A glutamate on one helix of the target meets a cluster of arginines from the binder, with aspartates flanking it and a strand, loops and other helices completing the site. The target is an ABC transporter ATPase from Flavobacteriia, possibly a single domain of it, and the binder is a nanobody.

Target sequence: MNSQYSNTSPNLPPDSKIWIFQSTRNFNEEEITEIEQKLDSFMREWNAHGTALTGTYAIPYDRFIVVAVDENKAMASGCSIDSMTRQIKLLEEKYNFGLLNRMLVSYKIDEEIITIPLSEFKQKVKANQIPDEASVFHNGITKLSDFEESWESPLHESWVKHLLQVGLN

Starting nanobody: QVQLQESGGGLVQAGGSLRLSCTTSGFTSELQSVSWFRQAPGEEREFVGRIRILGGITRYADSVKGRFTISRDNAKNTFYLQMNSLKTEDTAVYYCAALELKTFDWYWGQGTQVTVSS

Modelled complex:
């Protein structure tokens, strides 16, 4: 039993490894309850080669699932990562959130998060149809320090600026 | 940073009601959730309930479901735990805790004692 896990886990170090999964819609009450119950149970059992992992999760904006692990004590194995991904896949198969779809982009205007295909997002950026005050999410980051600094960034300070600079379609 | 202050604890007879308050000093837009936990003497801290900031979704431990209700007052940055039909088993120190939006950081209040007498 992983006695270090709880919904109240200690703060993780900034070099902790993370995975970010986004939904195309906000989770409702039943979905949140199931996600929390399943991930709580998973975190108690999560291990690599029989050694408990120091992991936790969060559900930012009721729309993302973020999993984090402190690898300074024990490193996640390929099997450990597969078991975590299997939990996400089971939720995806039940609810069709889009959690495993890498071709979606989320951005935020005021307090509203909008999720559209990458191709559509590129077209809107080119047409100047995304407000300058929008924030864009970078779900490909892998370190907790980057999550704190740049997971959510203003449009022109985000990964999108490289798209604009090279003149991509 | 977020600071939390519980209040409203005290002595109450079994079957009675009590309302706890958790006042936050920071902006709630920096939080994912506010949770209540409790710890009886000699026991481990246990989850009581949670309210999520964005959608207001609540979740409760089975031991308190139907008797306890979490609510918030946005104007006062205050979260409430309404405890009805109290049992002697509900005797504990009650803590509120907040989970920060972008860091996995938890912030804890100092706790307030609830004592349920028979």
């Amino acid at each position: 039993m992983n006695s270090q896990y709880s919904n109240t886990s200690p703060n993780l170090p900034p070099d902790s490894k993370i995975w970010i999964f986004q939904s195309t819609r906000n989770f409702n009450e039943e979905e949140i309850t199931e996600i929390e119950q399943k991930l709580d149970s998973f975190m108690r059992e999560w291990n690599a080669h029989g050694t408990a992992l120091t992991g936790t999760y969060a559900i930012p904006y009721d729309r993302f699932i973020v999993v984090a692990v402190d690898e300074n004590k024990a490193m996640a194995s390929g099997c450990s990562i597969d078991s975590m991904t299997r939990q996400i896949k089971l939720l995806e198969e039940k609810y069709n959130f889009g959690l495993l779809n890498r071709m979606l982009v989320s951005y935020k205007i005021d307090e509203e998060i909008i999720t559209i295909p990458l191709s559509e997002f590129k077209q809107k950026v080119k047409a100047n149809q995304i407000p300058d005050e929008a924030s864009v999410f970078h779900n490909g980051i892998t370190k907790l320090s980057d999550f704190e600094e740049s997971w959510e960034s203003p449009l022109h300070e985000s990964w999108v600026k490289h798209l604009l600079q090279v003149g991509l379609n | 940073q977020v600071q939390l202050q519980e209040s409203g604890g005290g002595l109450v007879q079994a079957g009675g009601s009590l309302r706890l308050s958790c006042t936050t000093s920071g902006f709630t837009s920096e939080l994912q959730s506010v949770s209540w936990f409790r710890q009886a003497p000699g026991e481990e801290r246990e989850f009581v309930g949670r309210i999520r900031i964005l959608g207001g979704i609540t979740r409760y431990a089975d031991s308190v479901k139907g008797r306890f209700t979490i609510s918030r007052d946005n104007a006062k940055n205050t979260f409430y735990l309404q405890m009805n039909s109290l049992k002697t088993e509900d005797t504990a120190v009650y803590y509120c805790a907040a989970l920060e939006l972008k860091t996995f950081d938890w912030y804890w209040g100092q706790g307030t004692q609830v004592t349920v007498s028979s």

Every structure and outcome here comes from computer prediction, and nothing is measured in a lab. Residues are numbered sequentially along each chain, not by an antibody scheme.

## Q32D

In the binder's CDR1, Q32 rests against target P60 and hydrogen-bonds to the backbone of target I59. What happens with a shorter, negatively charged aspartate?

Result: The change is predicted to stabilize the complex, and this variant becomes the current lead. D32 keeps the backbone bond and now lies against target A58. Binder R50 also reaches target D40 and Y57, so the benefit may come partly from neighbors settling differently.

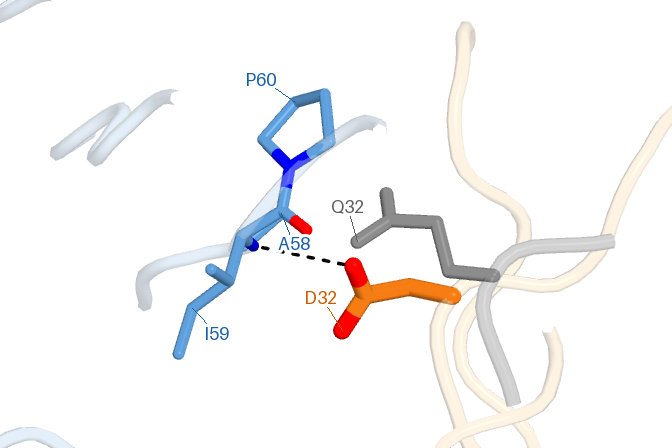
Q32D beside target A58, I59 and P60, with the old side chain gray, the new one orange and target residues blue. Throughout, dashed lines are the polar contacts of just the one model drawn; the description keeps to bonds found in a majority of the models.

## D32F

Binder D32 touches target A58 and bonds to the I59 backbone. How does a phenylalanine ring fare in its place?

Result: The variant scores far below the current lead, and D32 stays. No reliable binding arrangement emerges. The ring is bulky and cannot make the side-chain hydrogen bond, either of which could matter.

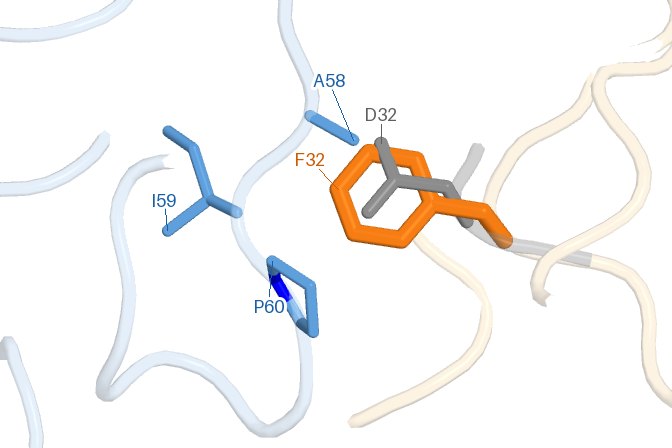
D32F with target A58, I59 and P60.

## L99Q

L99, in the binder's CDR3, also leans on target A58. What does a polar glutamine do here?

Result: The change is predicted to be harmless but brings no gain, so L99 remains. Q99 hydrogen-bonds to the backbone of target Y57, while binder F104 loses touch with that tyrosine. The gains and losses may cancel.

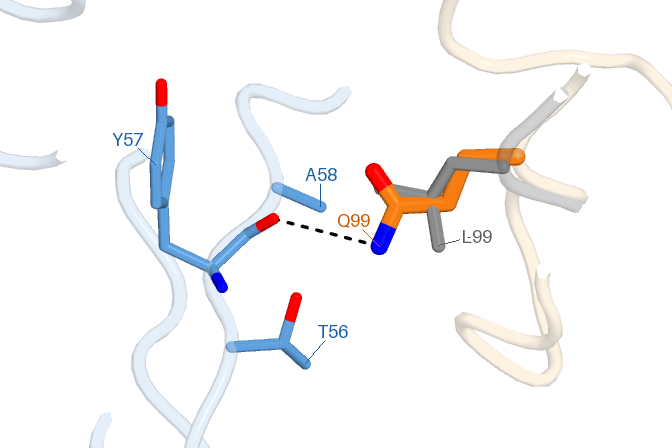
L99Q near target T56, Y57 and A58.

## D32N

Asparagine has nearly the shape of aspartate, without the charge. How does it compare with binder D32 against target A58 and the I59 backbone?

Result: This variant is expected to be a much weaker binder and is set aside. N32 only grazes target I59, and binder G55 and L99 lose their contacts with target D62 and A58, respectively. Size alone does not seem to account for aspartate's fit.

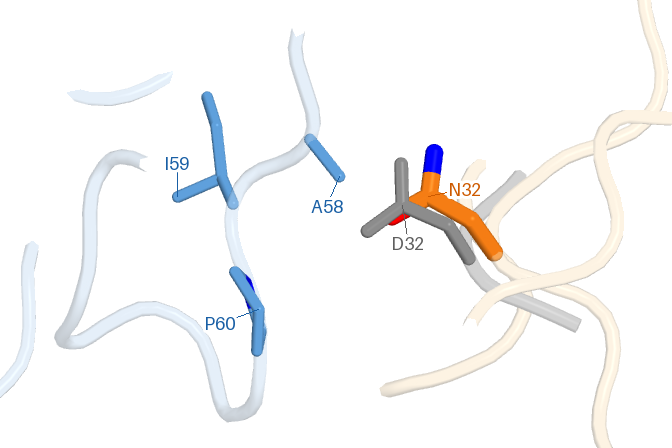
D32N with target A58, I59 and P60.

## D32V

Valine is compact, branched and nonpolar. What follows when it replaces binder D32 beside target A58 and I59?

Result: It comes out behind in the prediction, leaving the current lead in place. V32 just brushes target I59 and P60, and the nanobody shifts. Binder R50 lets go of target D40 and Y57, while binder E30 approaches the like-charged target E111. These disturbances probably contribute to the loss.

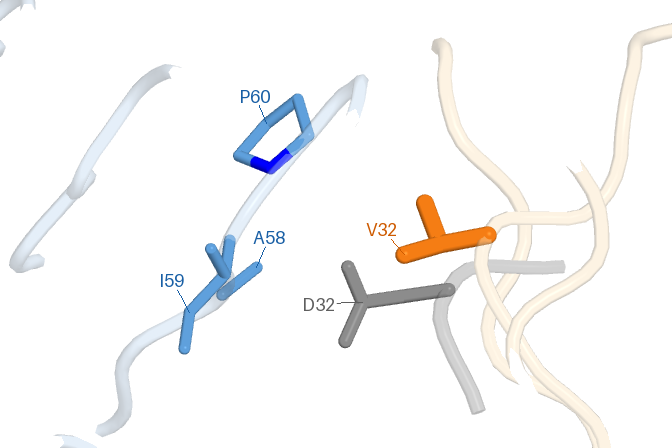
D32V with target A58, I59 and P60.

## I57M

In CDR2, binder I57 lies against E29 and I32 on a target helix. What about a longer, more flexible methionine?

Result: The variant scores about level with the current lead, which keeps I57. M57 holds those contacts and extends to target N28 and D62. Either hydrophobic side chain seems to serve, and touching more residues brings no clear advantage.

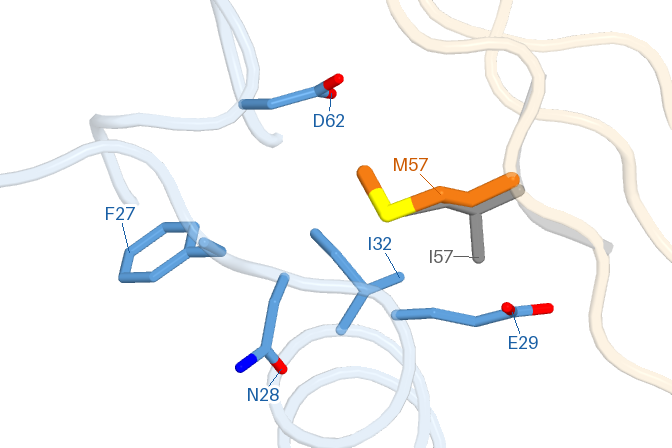
I57M among target F27, N28, E29, I32 and D62.

## R52Q

Binder R52 forms salt bridges with target E36 and D62, lies along I32 and I59, and bonds to the I59 backbone. How does glutamine behave in that setting?

Result: The change is predicted to destabilize the complex greatly, and R52 is retained. Q52 merely touches target D62, and the nanobody moves. Arginine's reach and positive charge probably tie the target's helix and loop to the binder in a way that a shorter, neutral side chain cannot.

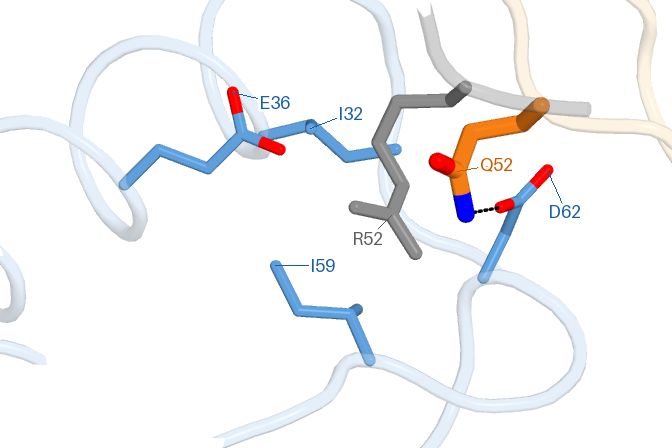
R52Q with target I32, E36, I59 and D62.

## R50Y

Nearby, binder R50 pairs its charge with target E36 and D40 and hydrogen-bonds to target Y57. What if it becomes tyrosine?

Result: The two designs come out roughly even in the prediction, and R50 stays. Y50 sits against target Y5 and hydrogen-bonds to E36. The nanobody repositions, bringing its F37 onto target T8 while its D32 loses contact with target A58 and the I59 backbone. The new contacts may offset those lost.

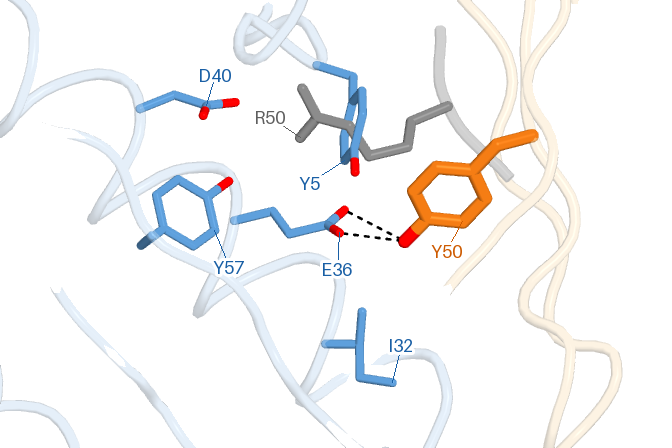
R50Y with target Y5, I32, E36, D40 and Y57.

## R50P

And what if binder R50, with its links to target E36, D40 and Y57, becomes proline?

Result: Proline is predicted to be very harmful and is not kept. P50 scarcely reaches target E36, and binder R59 parts from target Q37. Unlike tyrosine, proline offers nothing in exchange for the salt bridges, and it may also strain the nanobody's strand.

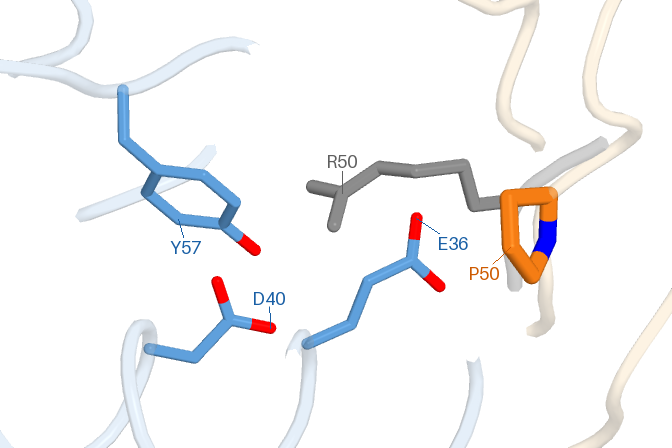
R50P near target E36, D40 and Y57.

## F104L

F104 in the binder's CDR3 spreads across target T56, Y57, A58, V66 and A68 on the strands, and L144 and F147 on a helix. How does the smaller leucine compare?

Result: The variant is expected to be a stronger binder and takes over as the current lead. L104 touches just target L144 and F147. The reduced contact does not explain the gain, though leucine may fit this hydrophobic spot with less crowding.

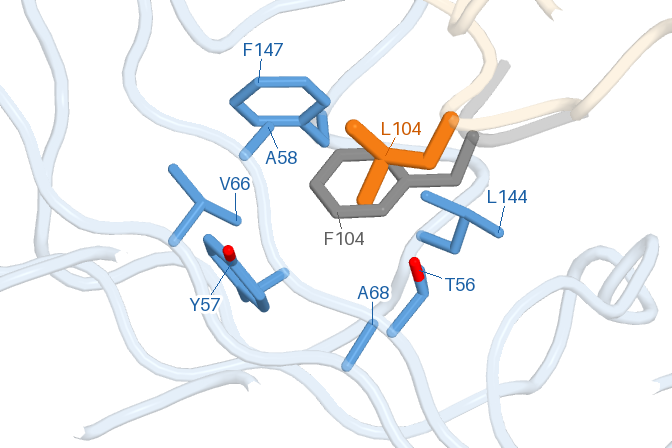
F104L with target T56, Y57, A58, V66, A68, L144 and F147.

## G55D

Binder G55, in CDR2, hydrogen-bonds through its backbone to target D62. What is the effect of giving it an aspartate side chain?

Result: The variant falls far behind in the prediction, with no dependable placement on the target, so G55 remains. The new carboxylate may repel target D62, or the loop may need a backbone shape that glycine adopts most easily.

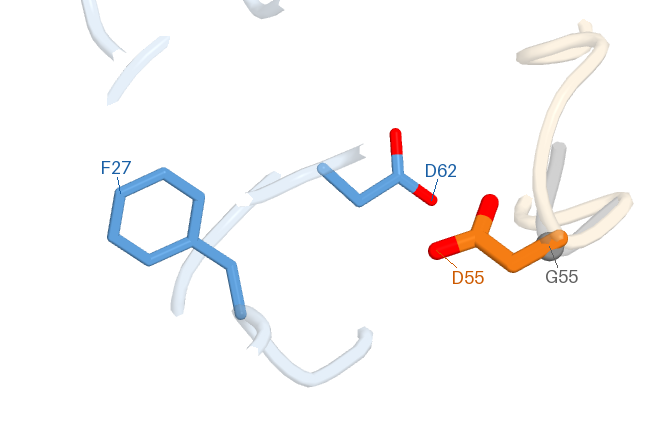
G55D laid onto the earlier design's pose, with target F27 and D62.

## D105R

Binder D105, in CDR3, rests on target N11. What does reversing its charge with arginine do?

Result: The change is predicted to be neutral and is not carried forward. R105 makes only glancing contact with target N11, suggesting that charge matters little here. Binder D32 also loses its bond to the target I59 backbone, so that bond alone is unlikely to explain aspartate's value at position 32.

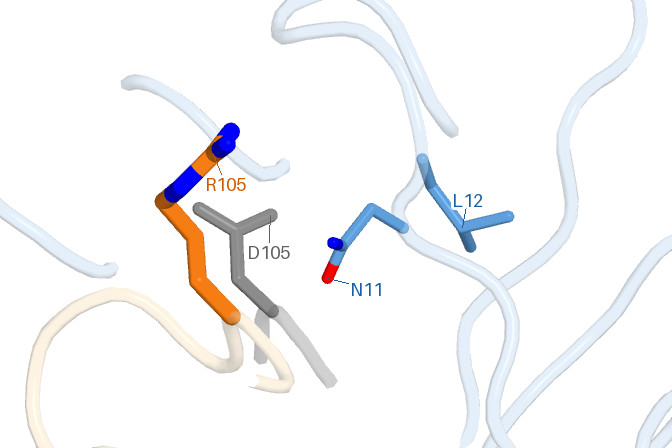
D105R beside target N11 and L12.

## D32L

In the current lead, binder D32 still bonds to the backbone of target I59. Leucine branches at the same point but is nonpolar, so how does it do?

Result: It scores far below the current lead and is dropped. The complex is too uncertain to read contacts from. Together with phenylalanine and valine, leucine suggests that hydrophobic side chains suit this stretch of target backbone poorly.

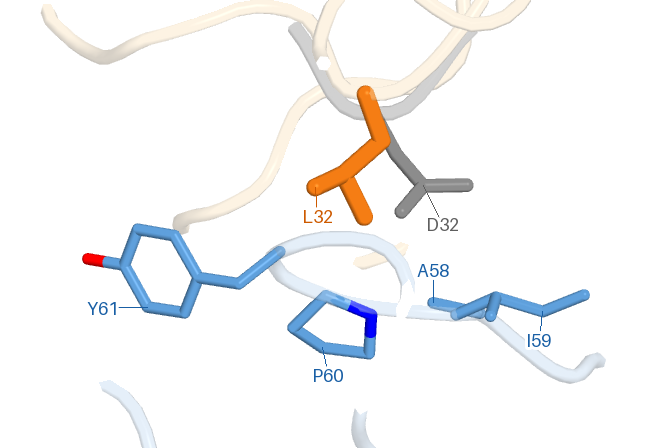
D32L laid onto the earlier design's pose, with target A58, I59, P60 and Y61.

## I57N

Binder I57 covers target E29 and I32. What happens with asparagine, a polar side chain of broadly similar length?

Result: A much weaker binder is expected, and I57 stays. The prediction settles on no trustworthy arrangement. Since methionine is tolerated, the likely requirement is a nonpolar surface against target I32 and the carbon portion of E29.

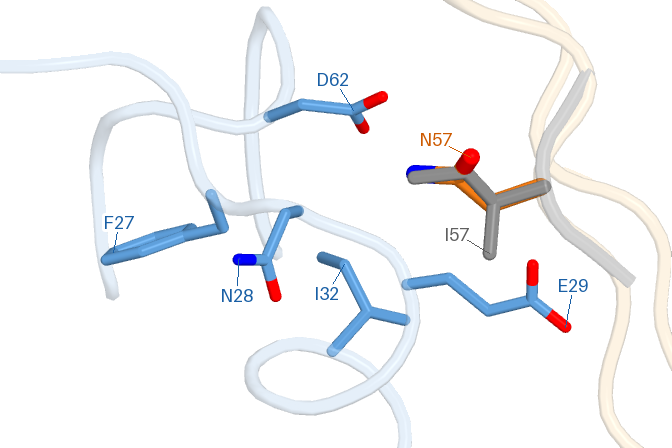
I57N laid onto the earlier design's pose, with target F27, N28, E29, I32 and D62.

## D32N alongside L104

The binder now carries L104, and its D32 bonds to the target I59 backbone. How does asparagine at position 32 fare in this background?

Result: Once more it is predicted to be very harmful and is left out, this time without a credible bound structure. Aspartate's charge or its pattern of hydrogen-bond acceptors may matter at this short length, although the longer, neutral glutamine also makes the backbone bond.

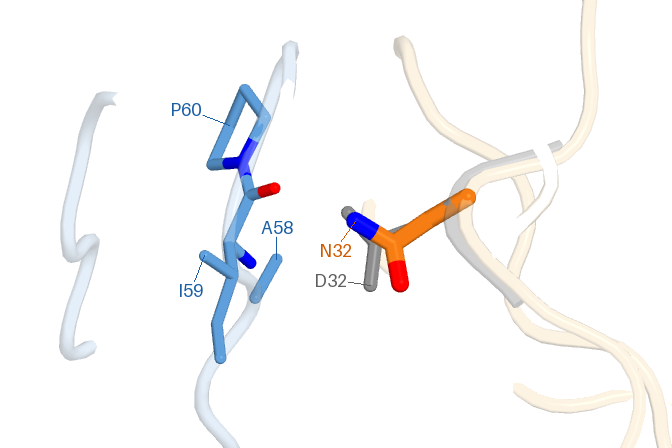
D32N laid onto the earlier design's pose, with target A58, I59 and P60.

## R59K

Binder R59 runs along target T33, E36 and Q37, forming salt bridges with E36 and D40. What comes of carrying that positive charge on a lysine?

Result: The change is predicted to destabilize the complex severely, so R59 is kept. The nanobody shifts, K59 pairs with target E29 instead, and binder G55 loses its bond to target D62. Arginine's broad, flat tip probably spans E36 and D40 better than lysine's single amino group.

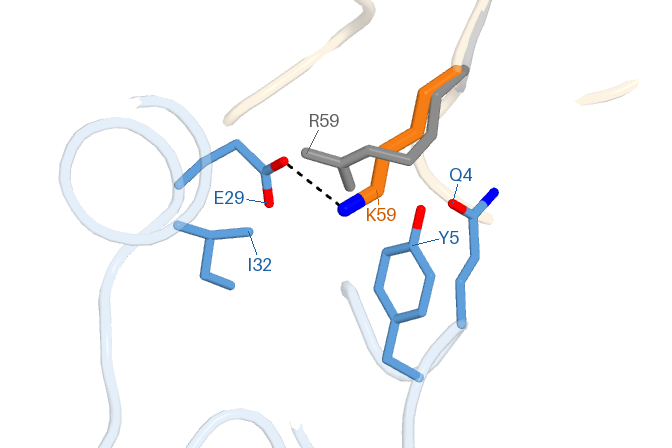
R59K, with the old binder laid onto the new pose, near target Q4, Y5, E29 and I32.

## L54A

L54 in the binder's CDR2 touches Y61 and D62 on a target loop. What does trimming it to alanine do?

Result: The variant comes out ahead in the prediction and becomes the current lead. A54 keeps contact with target Y61 but not D62, and binder R50 loses its hydrogen bond to target Y57. The contacts offer no clear explanation, though less nonpolar bulk beside the charged D62 may help.

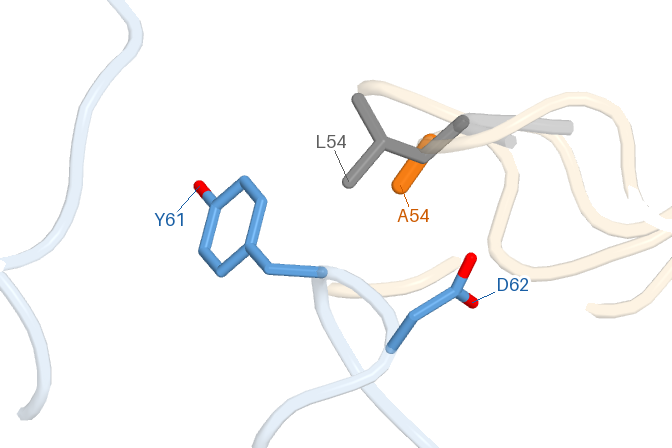
L54A beside target Y61 and D62.

## What the predictions favor

The best design overall combines Q32D, F104L and L54A, and is expected to be a much stronger binder than the starting nanobody.

Final sequence: QVQLQESGGGLVQAGGSLRLSCTTSGFTSELDSVSWFRQAPGEEREFVGRIRIAGGITRYADSVKGRFTISRDNAKNTFYLQMNSLKTEDTAVYYCAALELKTLDWYWGQGTQVTVSS

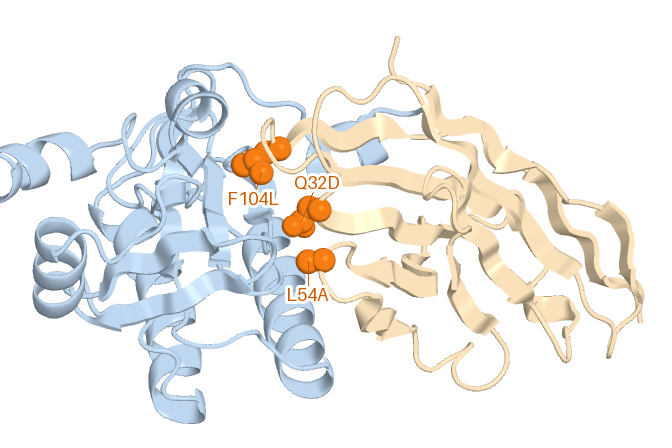
The whole final complex, with the target pale blue, the binder pale orange and the side chains that differ from the start as orange spheres.

Against the target's acidic patch of E36, D40 and D62, the predictions favor arginine at binder positions 52 and 59. Binder position 50 accepts arginine or tyrosine, both long enough to make a polar contact with target E36. Beside the target's A58 and I59, aspartate is the preferred residue of those tried at binder position 32.

Around this polar center, the favored binder has a small alanine at 54 against target Y61, glycine at 55 next to target D62, and a hydrophobic isoleucine or methionine at 57 over target I32. Leucine is preferred to phenylalanine at 104, facing target L144 and F147. Binder positions 99 and 105 each tolerate the substitution tried. In the final model, binder L101 also touches target P60 and Y61, binder K102 pairs with target E152, and binder W106 bonds to target N11 and T56, but no variant tests their importance.

The predictions argue against hydrophobic residues or asparagine at binder position 32, proline at 50, glutamine at 52, aspartate at 55, asparagine at 57 and lysine at 59. They favor closely matched polar groups at the center and modest hydrophobic side chains around it, and they give no reward for extra contact alone.